The carboxysome assembly protein CcmO from Synechococcus sp. poses a mixed chemical problem. The site on its BMC domain combines a sheet bearing aliphatic and hydroxyl side chains, a largely nonpolar C-terminal stretch and scattered charges, so a binder must cover greasy surface without stranding polar groups. The binder here is a 94-residue miniprotein. All structures and effects on binding are computational predictions, not measurements.

Target sequence: ALGVICTRSFPAVVGTADMMLKSADVTLIGYEKTGSGFCTAIIRGGYADIKLALEAGVATARQFEQYVSSTILPRPQGNLEAVLP

Starting binder sequence: GEFLPPEGVFGDLPKDASKEERKVARKAVLNHAYILAKIISKENGLPFKPLSDFDGPEGLLLEINGKTFIAVIVGEKYIDDKKMYWFVVKLINN

The two are predicted to dock like this:
Amino acid sequence: ALGVICTRSFPAVVGTADMMLKSADVTLIGYEKTGSGFCTAIIRGGYADIKLALEAGVATARQFEQYVSSTILPRPQGNLEAVLP
Amino acid sequence: GEFLPPEGVFGDLPKDASKEERKVARKAVLNHAYILAKIISKENGLPFKPLSDFDGPEGLLLEINGKTFIAVIVGEKYIDDKKMYWFVVKLINN
């Protein structure tokens, strides 16, 4: 599964990611900083671990007053037929 | 066809949010769509690039494996006083 959490600043997303890594058995895939000013962390792991990590991450981001949004993708597979010739 | 079927995004958007706050929240949903599409494309060895900024009125244009897709919000609802959005990443013009 993939977890995605977005905050309004890079320091907030780094602190949020640190808490998520400490709270569950998940791997940090990386950060994305987009042109809209959003700072996003991406984690991978089992579905239950992703749920626990994101719960901790949302709480942490809210304590920073920087939480924007979050998503869980339980089975991160694209529909490959949509991209076939 | 849909590269990503409808997926949910949770946010902190109050019912009395301003017009500008709603615009920011909708941009955040498209940000999630972009990131997920990018990661899944890379994991499947599919060339990926954005074709537009997040400022488009209807969605975000993406190129995946040489085809043009749009990430678009297809629904929104308050569930237990939390704002929920759904997006898809779907094919437009092969």

Trial 1 makes the swaps V24E, I39V and I40L in the binder's first helix, where the original residues rest on target F38, I42 and P76, respectively. Put simply, the binder is predicted to stick about as tightly as before, and the starting design stays. E24 only grazes target F38 and V39 only grazes L2, while L40 lies against target L73, P76 and Q77. Packing lost and gained may roughly cancel.

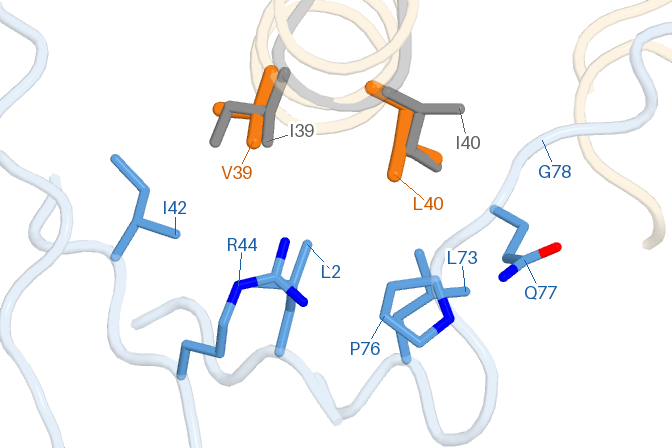
Binder swaps I40L and I39V near target L2, I42, L73, P76 and Q77, with old side chains gray, new ones orange and target residues blue. Only one of the repeated predictions is pictured each time, with dashes for its possible hydrogen bonds; the text follows the consensus of the predictions, so the two can differ.

Trial 2 combines V9I, N44Y and N65V. Binder V9, in the first strand, skims target S69, S70 and T71; helical N44 sits against target L80; and loop residue N65 hydrogen-bonds to the backbone of target V83. According to the prediction, this variant binds far worse than the best design so far, and it is dropped. It cannot be placed reliably on the target, so its contacts are unknown. Tyrosine may crowd target L80, and valine cannot make asparagine's side-chain hydrogen bond, but no single swap can be blamed.

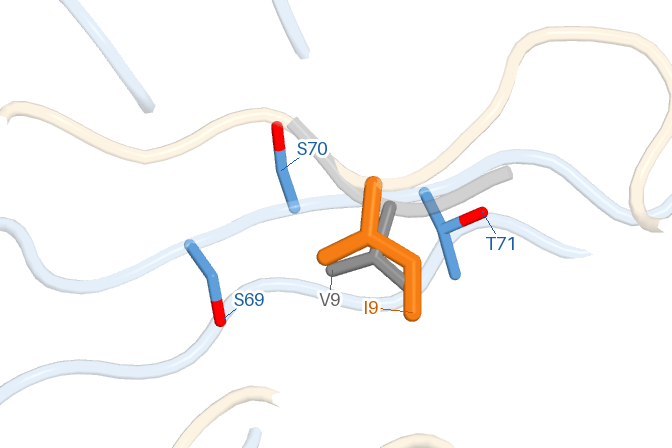
Binder swap V9I beside target S69, S70 and T71.

Trial 3 introduces F10E, V24E and L91R. Binder F10, in the first strand, bonds through its backbone to target Y67 and S70, V24 rests on target F38, and L91, in the fifth strand, just reaches target A82. When introduced into this binder, the swaps improve predicted binding, and all are carried forward. E10 keeps the backbone bonds, E24 retains little contact with target F38, and R91 finds no stable partner. These contacts do not explain the gain, though replacing exposed hydrophobic side chains with charged ones may help.

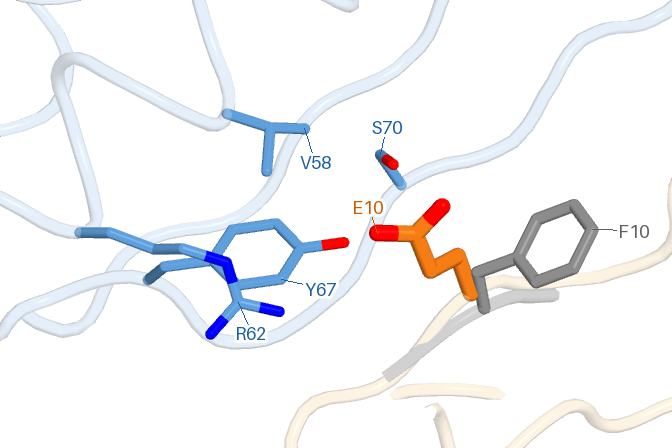
Binder swap F10E with target V58, R62, Y67 and S70.

Trial 4 pairs F3L with H32N. Binder F3, in the N-terminal loop, leans on target N79, while helical H32 covers target V4, S69, S70 and T71 and hydrogen-bonds to S69. The pair is expected to leave binding much as it was, and is not kept. L3 touches target L73, N79 and V83, and N32 contacts target V4 and bonds to S69 and T71. Asparagine's amide can apparently stand in for histidine on this hydroxyl-rich patch.

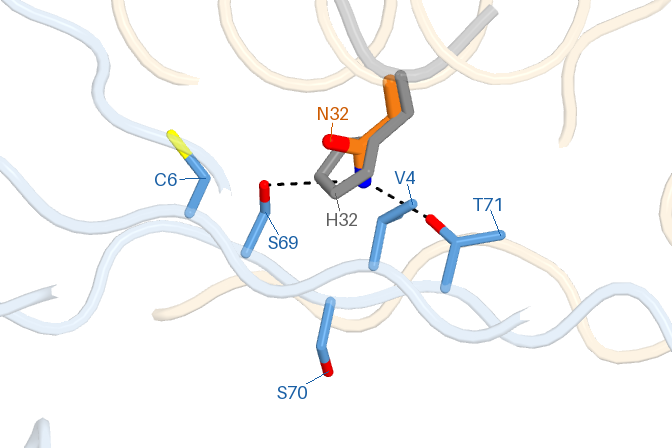
Binder swap H32N with target V4, S69, S70 and T71.

Trial 5 tests P14S, I39V and P50G. Neither binder proline, one in a loop and one in the second strand, has a lasting target contact, whereas I39 meets target I42. By the prediction, the variant binds about as well as the best design so far, which stands. S14 and G50 remain off the interface, and V39 shifts to target L2. One aliphatic contact probably substitutes for another.

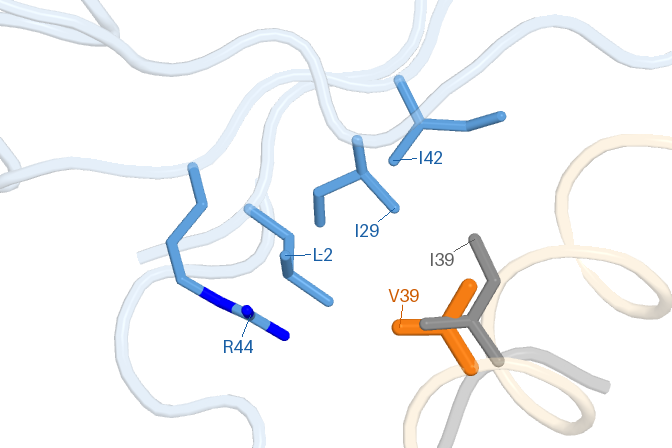
Binder swap I39V among target L2, I29, I42 and R44.

Trial 6 makes F3L, I39T and M84F. Binder F3 and I39 contact target N79 and I42, respectively, and M84, in the fifth strand, has no regular partner on the target. In this binder, the swaps have essentially no effect on computed binding and are set aside. L3 forms a backbone hydrogen bond with target N79, T39 only brushes target L2 and I42, and F84 stays uninvolved. Close packing at binder position 39 therefore seems dispensable.

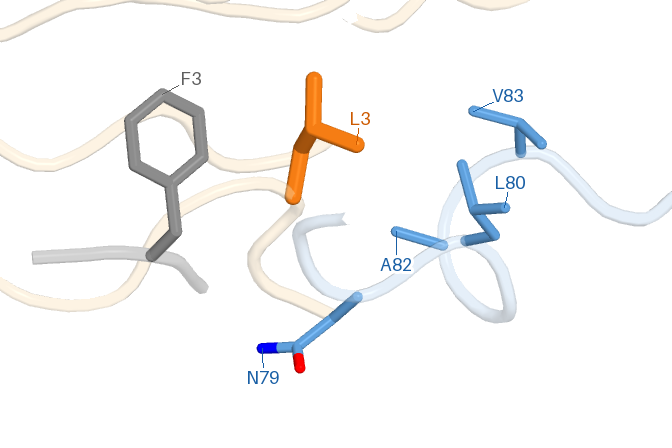
Binder swap F3L near target N79, L80, A82 and V83, with the old binder laid onto the new pose.

Trial 7 brings together E10M, A28W and L46I. Binder E10 makes backbone bonds to target Y67 and S70, helical A28 faces target F38, and loop residue L46 lies on target V83. Put simply, the modelled binder sticks much as before, so none is retained. M10 preserves the backbone bonds, W28 spreads over target F38, V68 and S69, and I46 makes only glancing contact with target L80 and V83. The larger footprint of tryptophan may add little, or may be offset by the other swaps.

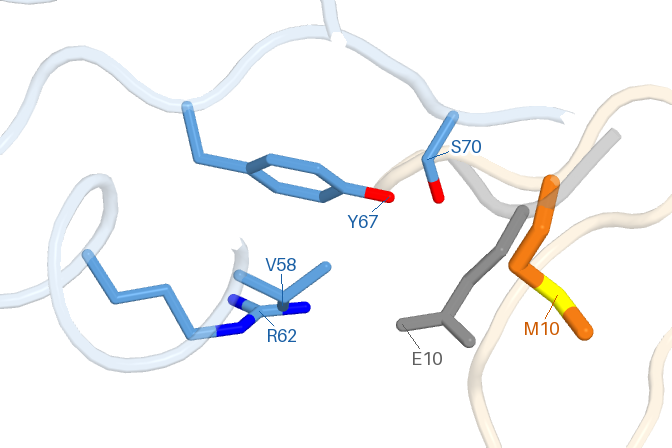
Binder swap E10M with target V58, R62, Y67 and S70.

Trial 8 pairs G8P with D12N. Binder G8, in the first strand, bonds through its backbone to target T71, and D12, in the following loop, forms a salt bridge with target R62 and rests on Y67. According to the prediction, the variant binds slightly better, and it becomes the best design so far. P8 keeps the bond to target T71. N12 trades the salt bridge for a hydrogen bond to target R62, bonds to the backbone of Y67 and pairs its own backbone with that of V68. Unlike aspartate, asparagine has a side chain that donates as well as accepts hydrogen bonds, which may explain the small gain, although its effect is not isolated.

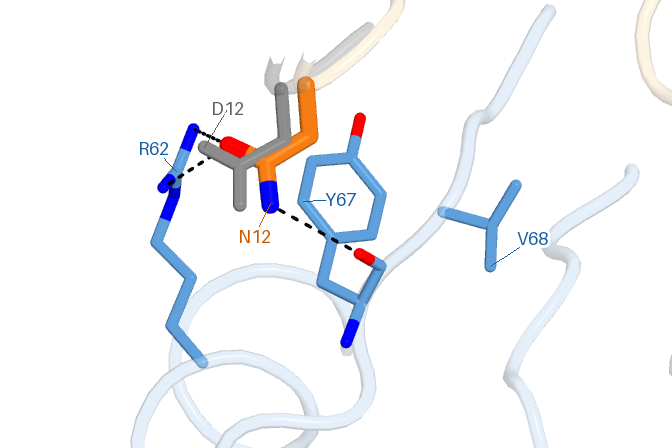
Binder swap D12N beside target R62, Y67 and V68.

Trial 9 applies P8G, G11V and I40L. Binder P8 bonds to target T71, G11 in the same strand lightly touches target Y67, V68 and S69, and I40 lies on target L73 and P76. Introduced together, the swaps improve predicted binding and are carried forward. The restored G8 loses the hydrogen bond, V11 only skims target V68 and S69, and L40 settles on target P76 and Q77. The contacts offer no clear cause. Valine favors strand geometry more than glycine does, and leucine suits a helix better than isoleucine, so a steadier binder fold is one possibility.

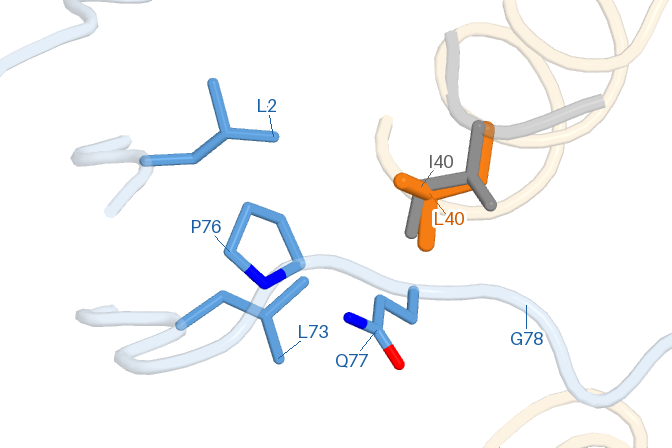
Binder swap I40L with target L73, P76, Q77 and G78.

Trial 10 combines E10I and N12Y. In the best design so far, binder E10 forms a salt bridge with target R62 and bonds to Y67 and S70, while N12 bonds to target R62 and the backbones of Y67 and V68. The pair is predicted to make the binder stick less tightly, and is dropped. I10 keeps only backbone bonds, and Y12 lies against target R62 and Y67 without hydrogen bonding. The likely cost is the loss of polar partners for that arginine and the nearby backbone.

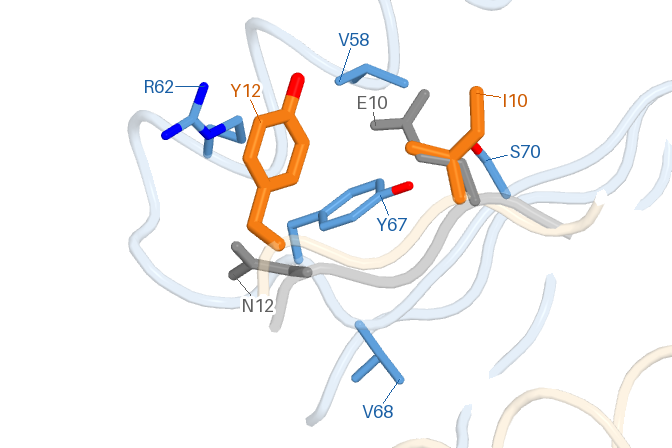
Binder swaps E10I and N12Y with target R62, Y67, V68 and S70.

Trial 11 tests H32N, I35V and R91K. Binder H32 covers target V4, S69 and S70 and bonds to S69 and T71; helical I35 sits on target E32, T40 and I42; and R91 now bonds to the backbone of target A82 and L84. The prediction has this variant binding about as well as the best design so far, which is unchanged. N32 keeps the hydrogen bonds with less packing, V35 reaches the same partners, and K91 has no lasting contact. Smaller side chains seem adequate at these helix positions, and the arginine's bonds appear not to be essential.

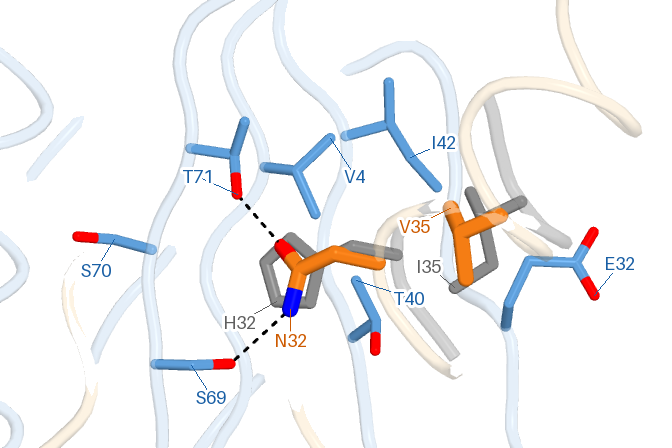
Binder swaps H32N and I35V over target V4, E32, T40, I42, S69 and T71.

Trial 12 makes E2Y, I39V and L40I. Binder E2, in the N-terminal loop, bonds through its backbone to target N79, I39 meets target I42, and L40 covers target P76 and Q77. When introduced, these swaps leave modelled binding about the same and are not kept. Y2 merely brushes target N79 and A82, V39 still reaches target I42, and I40 holds on to target P76. Either isomer seems workable at binder position 40, which argues against crediting leucine alone in trial 9.

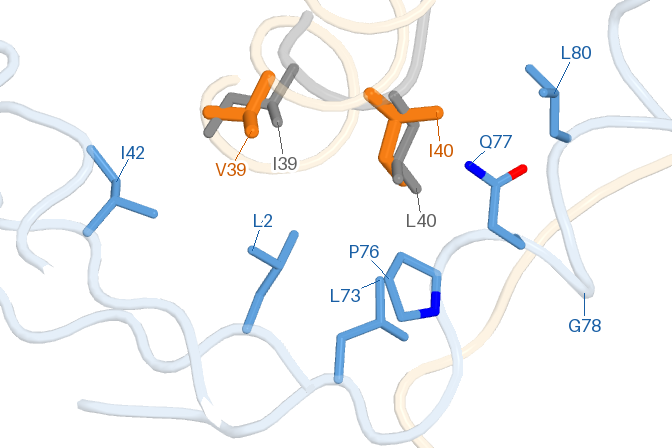
Binder swaps L40I and I39V near target L2, I42, P76 and Q77.

Trial 13 pairs E7Q with M84F. Binder E7, in the first strand, lies against target L73, and M84 makes no consistent contact. Put simply, the binder is expected to stick much as before, and the best design so far stands. Q7 keeps the contact with target L73, and F84 gains none. The contact at position 7 probably depends on side-chain shape more than on charge.

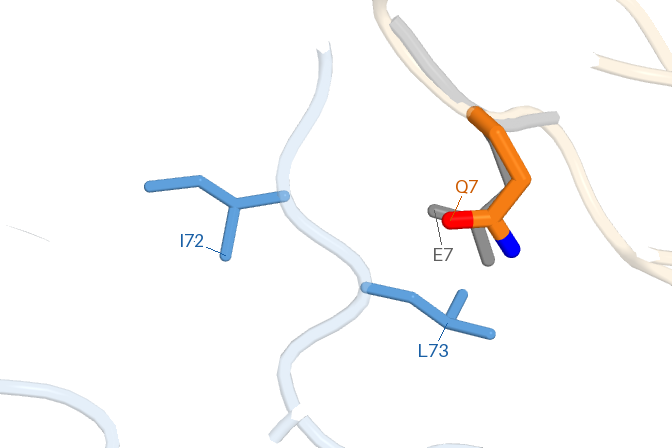
Binder swap E7Q beside target I72 and L73.

Trial 14 introduces G1L and N12Q. Binder G1, at the N-terminus, grazes target A82, while N12 both packs against and bonds to target Y67 and V68 and also bonds to R62. According to the prediction, the variant binds worse than the best design so far, and it is dropped. L1 has no stable contact. Q12 keeps the bonds to target R62 and V68 but loses the bond to the Y67 backbone and the packing against V68. Glutamine's extra methylene may misplace the amide, although the binder's N-terminal loop also loses its bonds to target N79, so either swap could be responsible.

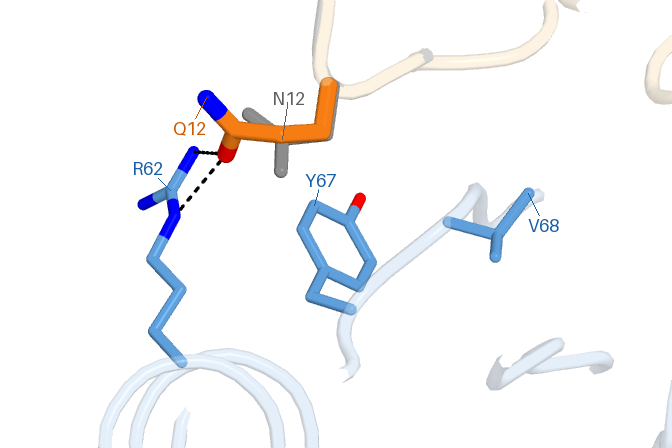
Binder swap N12Q with target R62, Y67 and V68.

The best design overall is that of trial 9, which differs from the start by F10E, G11V, D12N, V24E, I40L and L91R. It is predicted to bind far better than the starting design, and its interface is modelled with confidence.

Final binder sequence: GEFLPPEGVEVNLPKDASKEERKEARKAVLNHAYILAKILSKENGLPFKPLSDFDGPEGLLLEINGKTFIAVIVGEKYIDDKKMYWFVVKRINN

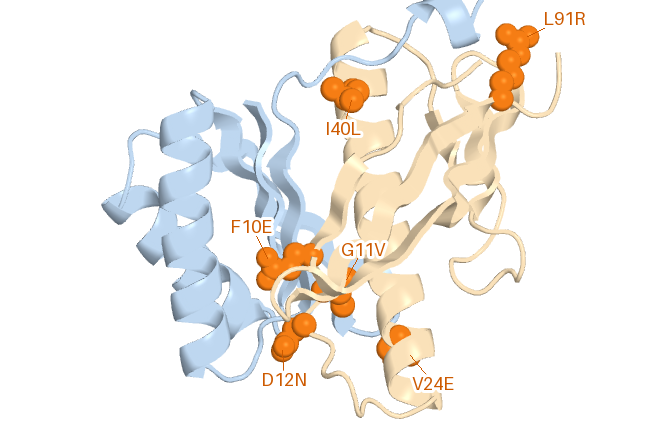
The whole final complex, with the target pale blue, the binder pale orange and side chains that differ from the start as orange spheres.

The predictions favor a binder that pairs a strand with the target backbone at S70 and V68 and places polar side chains beside target R62 and Y67. Glutamate at binder position 10 and asparagine at 12, with valine between them, make the best-ranked combination, though none is tested alone. Along the helix, binder A28 meets target F38, N31 bonds to target T34 and T40, and K38 and E43 complement target E32 and R44; the last three binder residues are never varied, so their roles rest on the modelled structure. Binder position 32 suits a hydrogen-bonding histidine or asparagine, positions 35 and 40 suit aliphatic side chains, and 39 tolerates smaller ones.

Around target L80, A82 and V83, the favored design supplies nonpolar L46, I64 and F69 alongside N44 and N65. The predictions argue most strongly against the combination of a bulky residue at binder position 44, a nonpolar one at 65 and isoleucine at 9. They also disfavor removing the polar contacts of positions 10 and 12 together, and both variants with a longer side chain at 12 rank lower. Variants that add aromatic bulk at binder positions 2, 28 or 84 bring no predicted benefit.